# Mutating a helical minibinder against a Streptomyces DUF6192 protein

The target is a DUF6192 family protein from Streptomyces, and the sequence used here may be just one domain of it. The binder is a 63-residue miniprotein. All structures and binding effects described here are computed predictions, not measurements.

Target sequence: MTDVTDRIGNVTRQRYEQLVTQAKELIAQIARSQFALGDVALEIEPMRAVGGSMPNGTDDLFTVTESLQMFADDIGVERRTVEDWRYSANRWPEKRRKEGVSFTVHRILASVVDEDER

Starting design: SEPEDEDADRAEWKRLLVRALTEFKRRYARLPAQADPDDPDDLREIIELEAIIDEFERLLREL

Folding the sequences together gives this model.
Amino acid sequence: MTDVTDRIGNVTRQRYEQLVTQAKELIAQIARSQFALGDVALEIEPMRAVGGSMPNGTDDLFTVTESLQMFADDIGVERRTVEDWRYSANRWPEKRRKEGVSFTVHRILASVVDEDER
Amino acid sequence: SEPEDEDADRAEWKRLLVRALTEFKRRYARLPAQADPDDPDDLREIIELEAIIDEFERLLREL
């Protein structure tokens, strides 16, 4: 026989709504941190113009890939994760980042727009 | 003023979400013809596209 109390899983509806509010705040904090890490990666390796400038190789000990791999290793993440942060932060300058929209949605949108402009 | 800037920002985000949804729905409509039913990577792609479409539709409702 089903219990008729207004529960969601193991919590009351009221508690569930509080947890949803808390979780949305945590997701926003995660997104802000991911963008901040992207901004750090952009400081380490700015996006550079292709084909229009001399190579920076004479002053660089490392390629972009090598620098980002070193950074990823030093902070304990995969290089691909650093590249995703960097790409998204570049495509979404701080003033255009949408509060309440996850980092992942921002990354996906940037990828879709880039493919369309080909 | 800031309220007018928020309206323009919301409109731009709506356009971006609609563009992305259109592309994802087009990809999703073609997947059965391109998919190998014995390939778990193809099945995962279908499931991931469904999740993305659902998420973007939710965002459009909330804008």
């Amino acid at each position: 026989m089903t219990d008729v109390t207004d529960r969601i899983g193991n919590v009351t509806r009221q508690r569930y709504e509080q947890l949803v509010t808390q979780a949305k705040e945590l997701i926003a904090q995660i997104a802000r941190s991911q963008f901040a890490l992207g901004d750090v990666a952009l400081e380490i390796e700015p996006m550079r113009a292709v084909g229009g400038s001399m190579p920076n190789g004479t002053d660089d000990l490392f390629t972009v890939t090598e620098s980002l791999q070193m950074f990823a290793d030093d902070i304990g993440v995969e290089r691909r994760t650093v590249e995703d942060w960097r790409y998204s932060a570049n495509r979404w300058p701080e003033k255009r980042r949408k509060e309440g929209v996850s980092f992942t949605v921002h990354r996906i949108l940037a990828s879709v727009v880039d493919e369309d402009e080909r | 003023s800031e309220p007018e800037d928020e309206d323009a920002d919301r409109a731009e985000w709506k356009r971006l979400l609609v563009r992305a949804l259109t592309e994802f729905k087009r990809r999703y409509a073609r997947l059965p013809a391109q998919a190998d039913p014995d390939d778990p990577d193809d099945l995962r792609e279908i499931i991931e596209l469904e999740a993305i479409i659902d998420e973007f539709e939710r965002l459009l409702r909330e804008l």

The starting design meets the target with two helices. On binder helix 1, W13 nestles against target W92, K98, V101, H106 and L109, while L17 touches L109, A20 touches V112, and F24 lies against I108 and V112. From binder helix 2, F56 covers target V105, I108 and L109, and L59 meets V101 and V105.

Salt bridges flank this largely hydrophobic patch. Binder D9 and E12 pair with target K98 and R96, and binder R19 and R27 pair with target D116 and E115, respectively.

Each variant is built on the current lead, the best design up to that point, and compared with it. All mutations are in the binder, and every residue numbered above 90 belongs to the target.

## 1. E23R

E23R is predicted to bind better than the starting design. The glutamate on helix 1 has no lasting contact with the target, whereas arginine forms salt bridges with target E115 and D116. The gain probably comes from replacing a negative charge near this acidic pair with a long, positive side chain. This variant becomes the current lead.

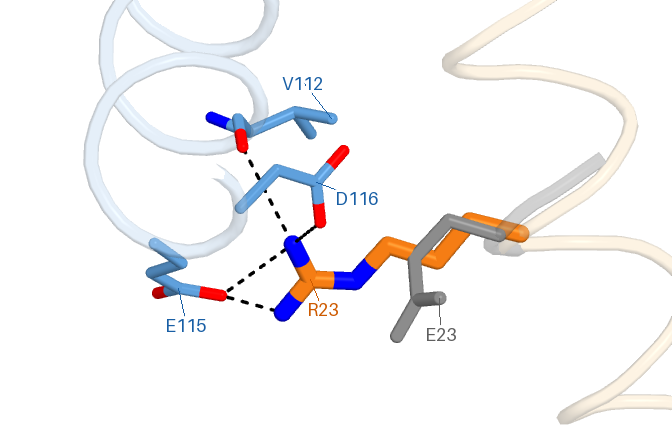
E23R beside target V112, E115 and D116, with the old side chain in gray, the new one in orange and target residues in blue. In every panel, a dashed line is a polar contact in that particular model; a bond that most other predictions lack is treated as absent in the text.

## 2. W13F

W13F is predicted to be tolerated, with no clear gain. Phenylalanine keeps the tryptophan's contacts with target W92, K98, V101 and L109 but does not reach H106, and binder D9 loses its salt bridge to K98. A smaller aromatic ring appears to fill this site adequately. The current lead keeps W13.

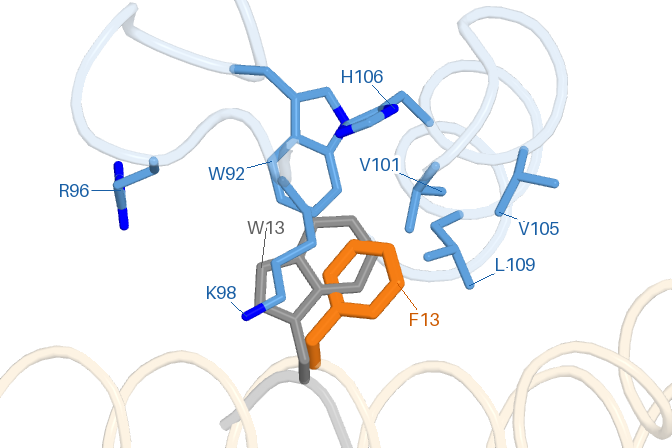
W13F among target W92, R96, K98, V101, V105, H106 and L109.

## 3. E45R

E45R scores about level with the current lead. Neither side chain at this helix 2 position engages the target, although binder R23 picks up a contact with target V112. Unlike at position 23, the charge reversal finds no partner, and it is not kept.

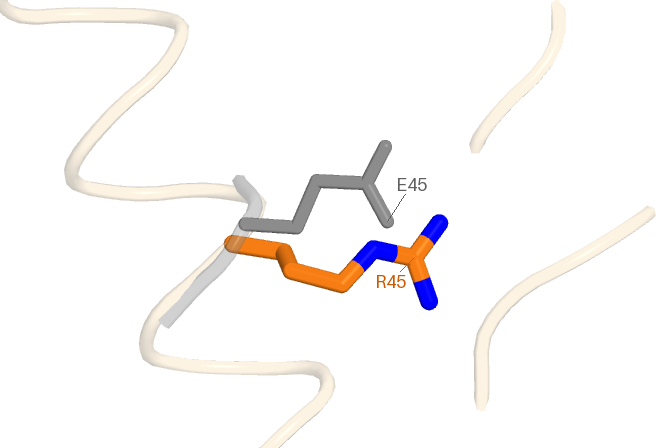
E45R, with no target residue close enough to be drawn.

## 4. W13L

W13L is predicted to bind worse and is dropped. Leucine still touches target K98 and V101 but loses W92, H106 and L109. Since phenylalanine holds on to W92 and L109 at no apparent cost, hydrophobicity alone seems insufficient here: the site probably needs the breadth of an aromatic ring.

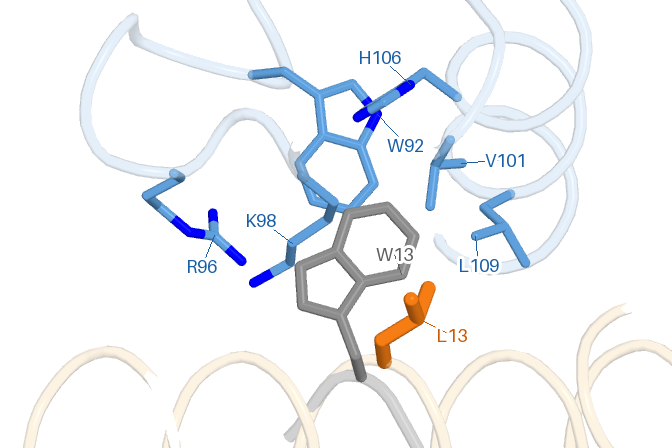
W13L with target W92, R96, K98, V101, H106 and L109.

## 5. D9S/L17H

D9S/L17H scores below the current lead. On helix 1, serine reduces the salt bridge with target K98 to a hydrogen bond, and histidine touches target V105 where leucine touched L109. Binder F56 and L59 both lose V105 and R19 stops resting against D116, while R23 gains V112.

A polar ring may disturb the hydrophobic packing around V105, but the effects of the two mutations cannot be separated. Neither is kept.

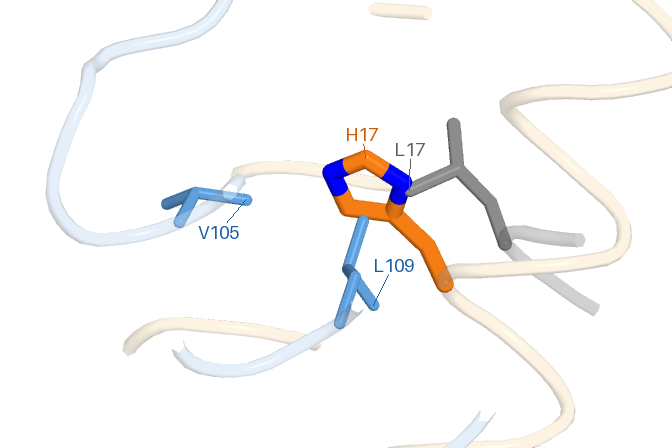
L17H beside target V105 and L109.

## 6. F56I

F56I is predicted to be tolerated. The phenylalanine on helix 2 covers target V105, I108 and L109, whereas isoleucine makes no persistent contact, and binder A20 also loses V112. However, binder E55 now hydrogen-bonds to target S102 and leans against V105, which may offset these losses. The current lead is unchanged.

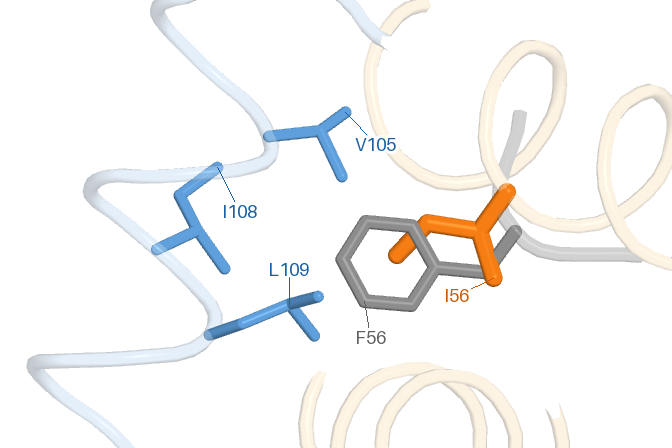
F56I facing target V105, I108 and L109.

## 7. K14R/F24M

K14R/F24M makes no clear difference to predicted binding. Position 14 stays clear of the target with either side chain. Methionine only grazes target I108, where phenylalanine lay against both I108 and V112.

Elsewhere, binder R23 gains V112, E55 engages S102 and V105, and R19 loses its packing against D116. These shifts may roughly cancel, and the pair is not carried forward.

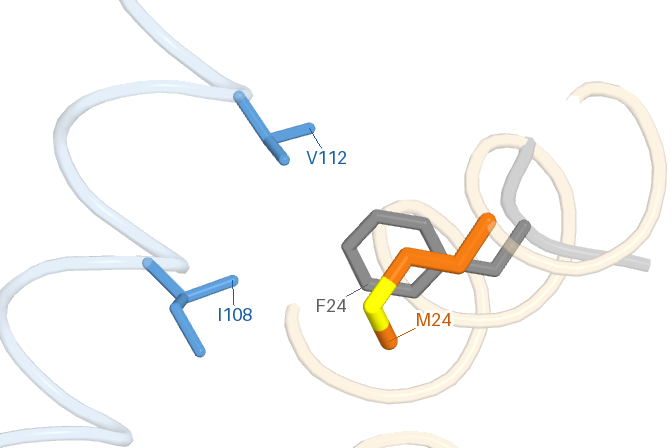
F24M next to target I108 and V112.

## 8. E12M

E12M scores about the same as the current lead and is not adopted. The helix 1 salt bridge to target R96 gives way to a faint contact with W92 and R96. The bridge seems to contribute little, as is common for ion pairs exposed to water.

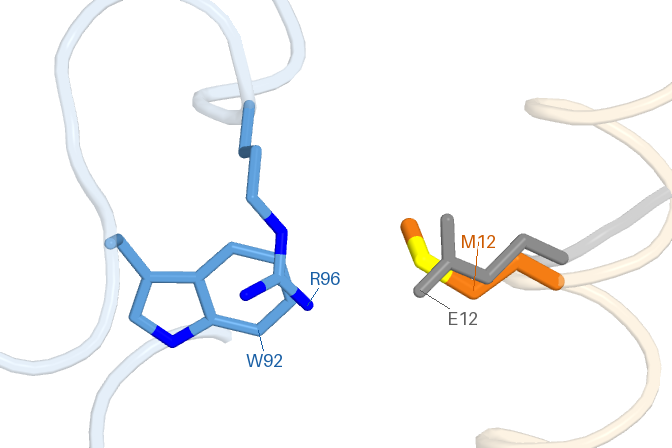
E12M near target W92 and R96.

## 9. F56D

F56D is predicted to be severely damaging. The phenylalanine lies against target V105, I108 and L109, but with aspartate the binder cannot be placed reliably, so no new contacts can be described. Isoleucine gives up those contacts without penalty, which suggests that the trouble is a charge facing a hydrophobic surface. The variant is discarded.

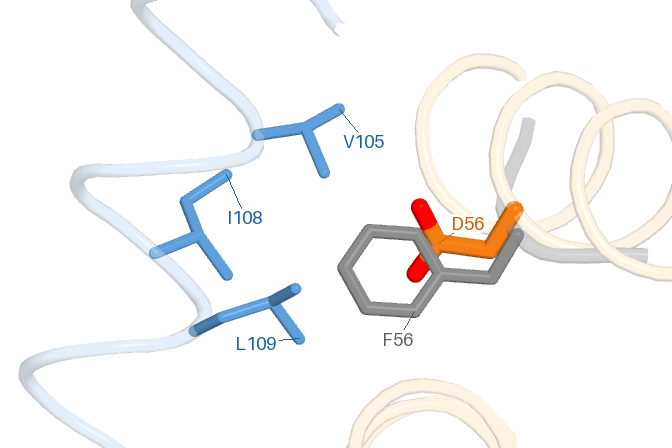
F56D with target V105, I108 and L109.

## 10. W13E/R23W

W13E/R23W scores far below the current lead and is set aside. No dependable model of the complex emerges. The mutations remove both the aromatic ring that sits by target W92, V101 and L109 and the arginine that pairs with E115 and D116. Earlier variants suggest that both features matter, but their shares in this loss are unknown.

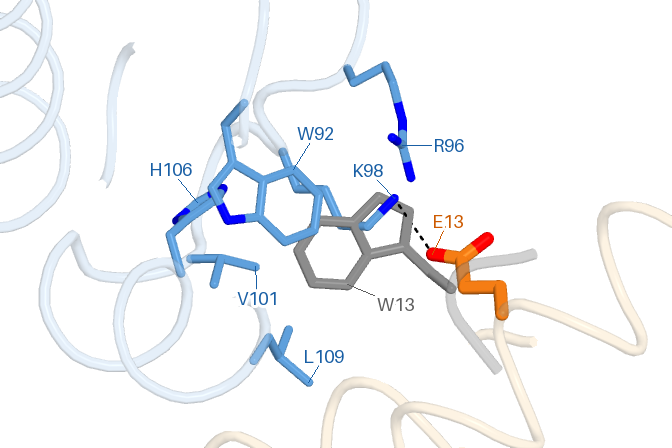
W13E amid target W92, R96, K98, V101, H106 and L109.

## 11. L17R

L17R is predicted to destabilize the complex greatly. Leucine touches target L109, while the arginine variant has no trustworthy binding geometry. A long, charged side chain is probably hard to accommodate beside this hydrophobic part of the target helix. L17 stays.

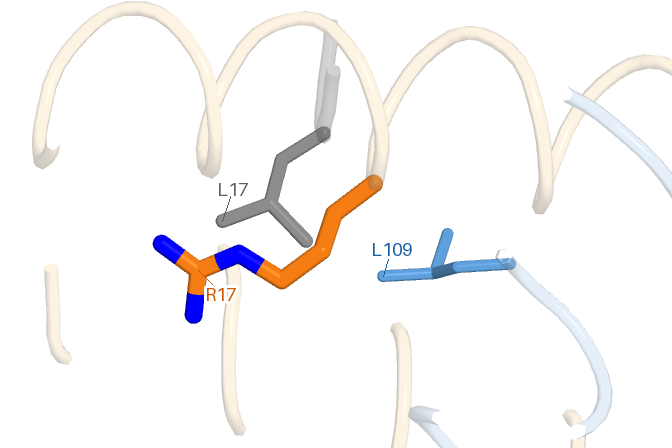
L17R beside target L109.

## 12. E12L

E12L is predicted to be neutral. Leucine only brushes target R96, which the glutamate held in a salt bridge. As with methionine, the bridge looks dispensable and a hydrophobic replacement offers no net benefit. The current lead retains E12.

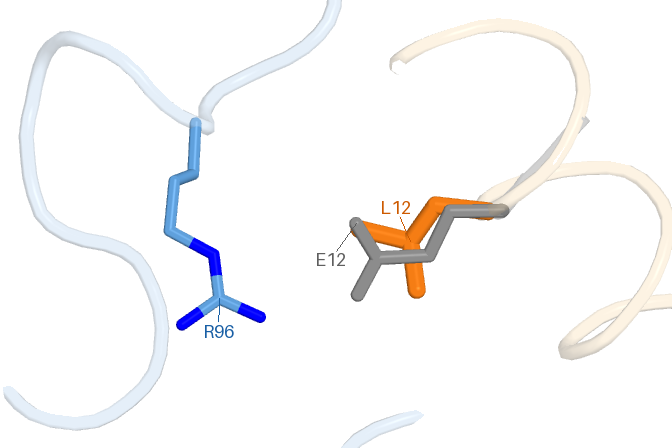
E12L next to target R96.

## 13. E2N/W13F/P37L/F56I

E2N/W13F/P37L/F56I is predicted to bind better and becomes the current lead. Positions 2 and 37 lie in loops and do not engage the target before or after. F13 keeps target W92, K98, V101 and L109 but loses H106, and I56 just skims V105 in place of the phenylalanine's broad contact.

Around them, binder L16 gains target V113, R23 gains V112, and E55 hydrogen-bonds to the S102 backbone. Binder A20 loses its packing against V112, L59 against V105, and R19 against D116.

W13F and F56I are each neutral alone. Together the smaller side chains may let the helices settle differently, but the loop mutations could also contribute, so the credit belongs to the set.

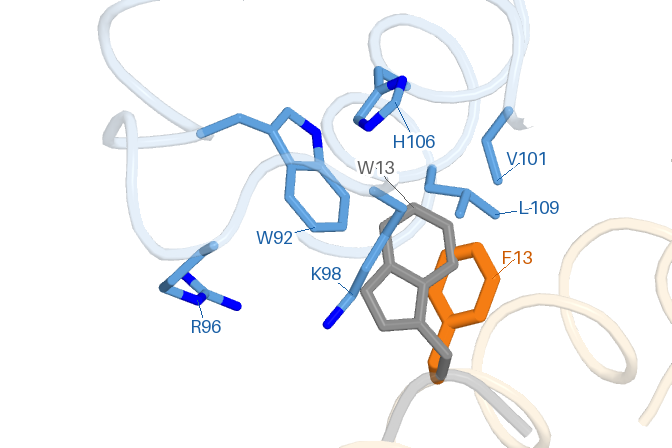
W13F with target W92, R96, K98, V101, H106 and L109.

## 14. D9E

D9E scores on a par with the current lead. The aspartate forms a salt bridge with target K98, whereas the longer glutamate finds no regular partner. This bridge too appears optional. The mutation is not kept.

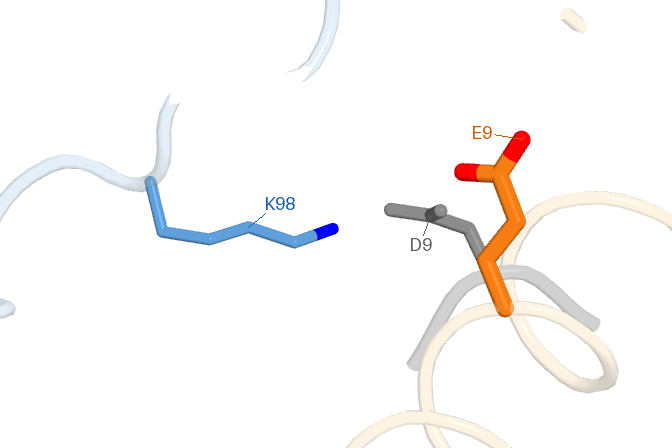
D9E near target K98.

## 15. D9Q/L16I

D9Q/L16I is predicted to bind much worse and is dropped. Glutamine keeps only a marginal contact with target K98, while isoleucine touches L109 and V113 just as leucine did. Binder F24 gains V112, but E55 loses its hydrogen bonds and packing with target S102.

D9E suggests that losing the K98 bridge is not enough to explain this. A β-branched residue at position 16 might shift the binder and pull E55 off the target loop, although neither mutation is tested alone.

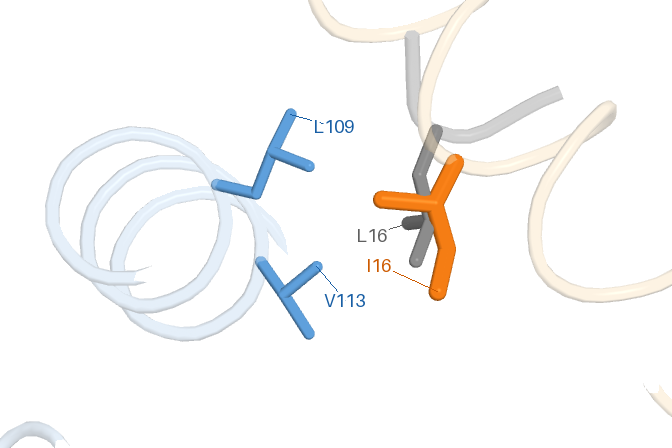
L16I against target L109 and V113.

## 16. E55N

E55N is predicted to be strongly damaging. The glutamate on helix 2 hydrogen-bonds to target S102, including its backbone, and lies against S102 and V105. Asparagine retains only a light touch on V105. Binder L16 also loses L109 and V113, while F24 gains V112.

The shorter, uncharged side chain apparently cannot hold the S102 loop, and the effect seems to spread to helix 1. E55 stays.

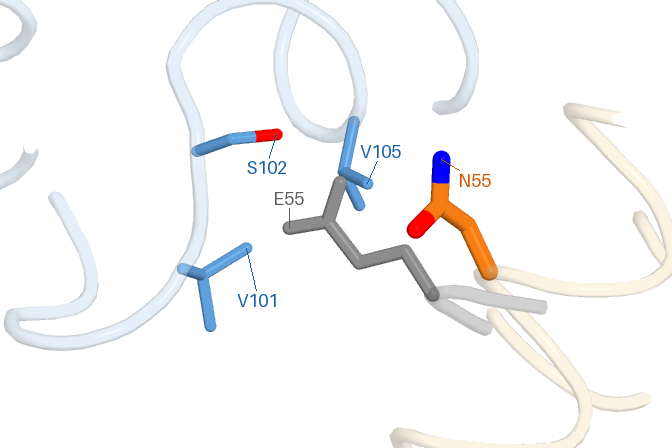
E55N beside target V101, S102 and V105.

## 17. A20G

A20G scores above the current lead and replaces it. The alanine on helix 1 only grazes target I108, L109 and V112, and glycine grazes L109 and V112. Binder I56 now rests against V105, while L16 loses V113 and L17 loses L109.

Glycine usually costs helix stability, but removing the methyl group may let the binder sit more comfortably against the target helix. The contacts alone do not explain the gain.

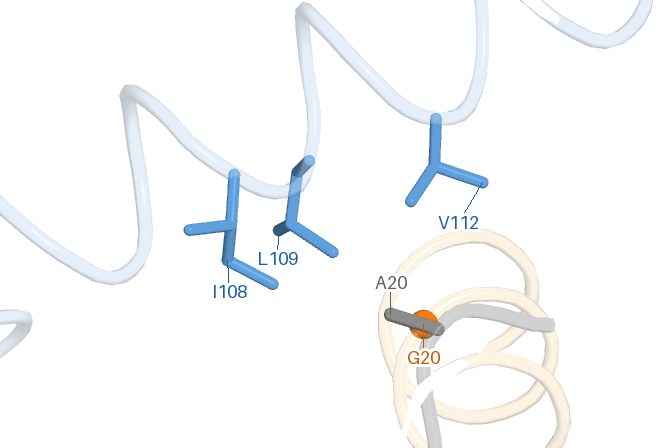
A20G opposite target I108, L109 and V112.

## 18. D9L/R23N/F24M/E55L

D9L/R23N/F24M/E55L is predicted to bind far worse, and its position on the target is too uncertain to assign contacts. In the current lead, D9 pairs with target K98, R23 with E115 and D116, F24 touches I108, and E55 hydrogen-bonds to S102.

Earlier results make the loss of R23 and E55 the likeliest causes, though no mutation is isolated here. None is carried forward.

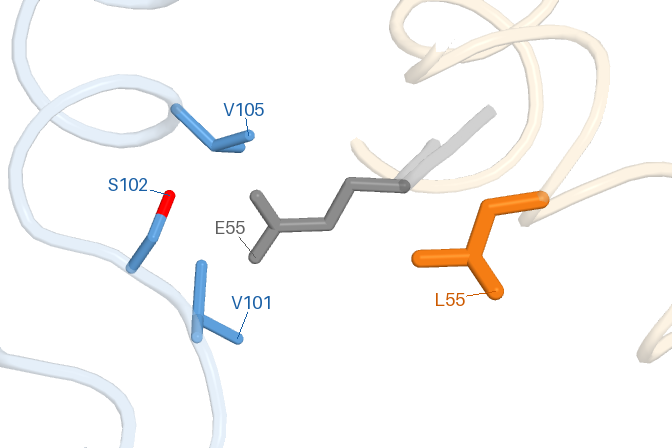
E55L with target V101, S102 and V105, with the variant superimposed on the earlier design's pose.

## 19. D7E/F24M

D7E/F24M is predicted to be advantageous and becomes the current lead. Position 7 on helix 1 does not engage the target either way, and methionine touches target I108 as phenylalanine did.

Glutamate favors helices more than aspartate does, and flexible methionine may fit I108 more easily. The contacts reveal no cause, however, and since F24M is neutral alongside K14R on an earlier lead, its own contribution is uncertain.

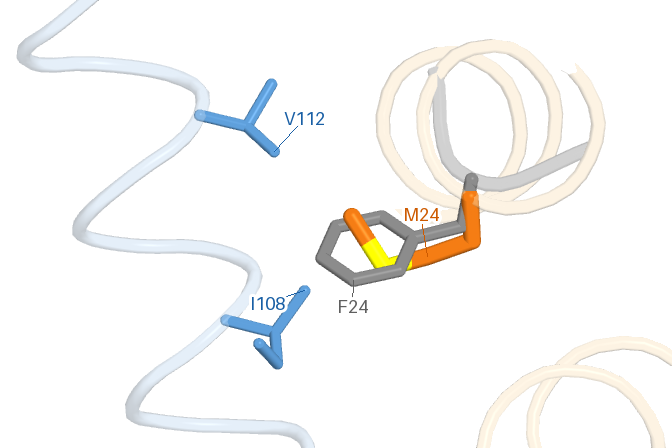
F24M beside target I108 and V112.

## The final design

The best design overall is variant 19, which carries E2N/D7E/W13F/A20G/E23R/F24M/P37L/F56I. It is predicted to bind far better than the starting design, and its interface is modelled with confidence.

Final sequence: SNPEDEEADRAEFKRLLVRGLTRMKRRYARLPAQADLDDPDDLREIIELEAIIDEIERLLREL

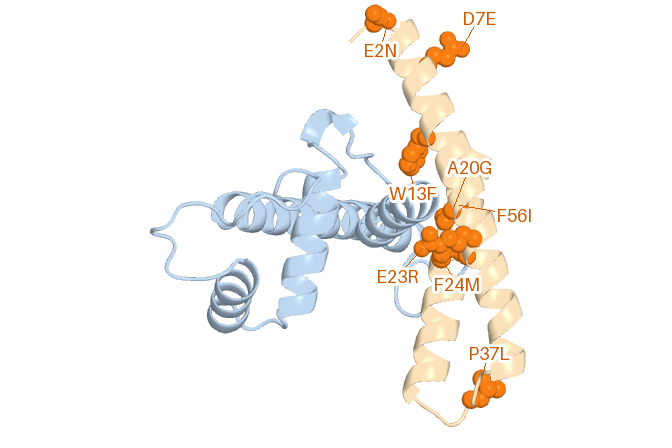
The whole final complex, with the target in pale blue, the binder in pale orange and side chains that differ from the start as orange spheres.

## What this target wants from a binder

The predictions favor a hydrophobic center with well-placed polar side chains at its edges. Binder position 13 suits an aromatic ring, phenylalanine or tryptophan, against target W92, K98, V101 and L109. In the final model, binder L16 meets target L109, M24 meets I108, I52 meets T104 and I108, I56 meets V105, and L59 meets V101. Glycine is favored over alanine at position 20 in the one setting tested.

At the edges, the predictions favor arginine at binder position 23, facing the acidic E115 and D116 of the target, and glutamate at position 55, hydrogen-bonding to target S102. Binder R19 also pairs with D116, though it is never varied. The salt bridges from binder positions 9 and 12 appear dispensable.

The changes to avoid, on these predictions, are arginine at position 17, aspartate at 56, shrinking position 13 to leucine and shortening E55 to asparagine. Mutations that look neutral alone remain worth combining, since W13F and F56I both end up in the best design.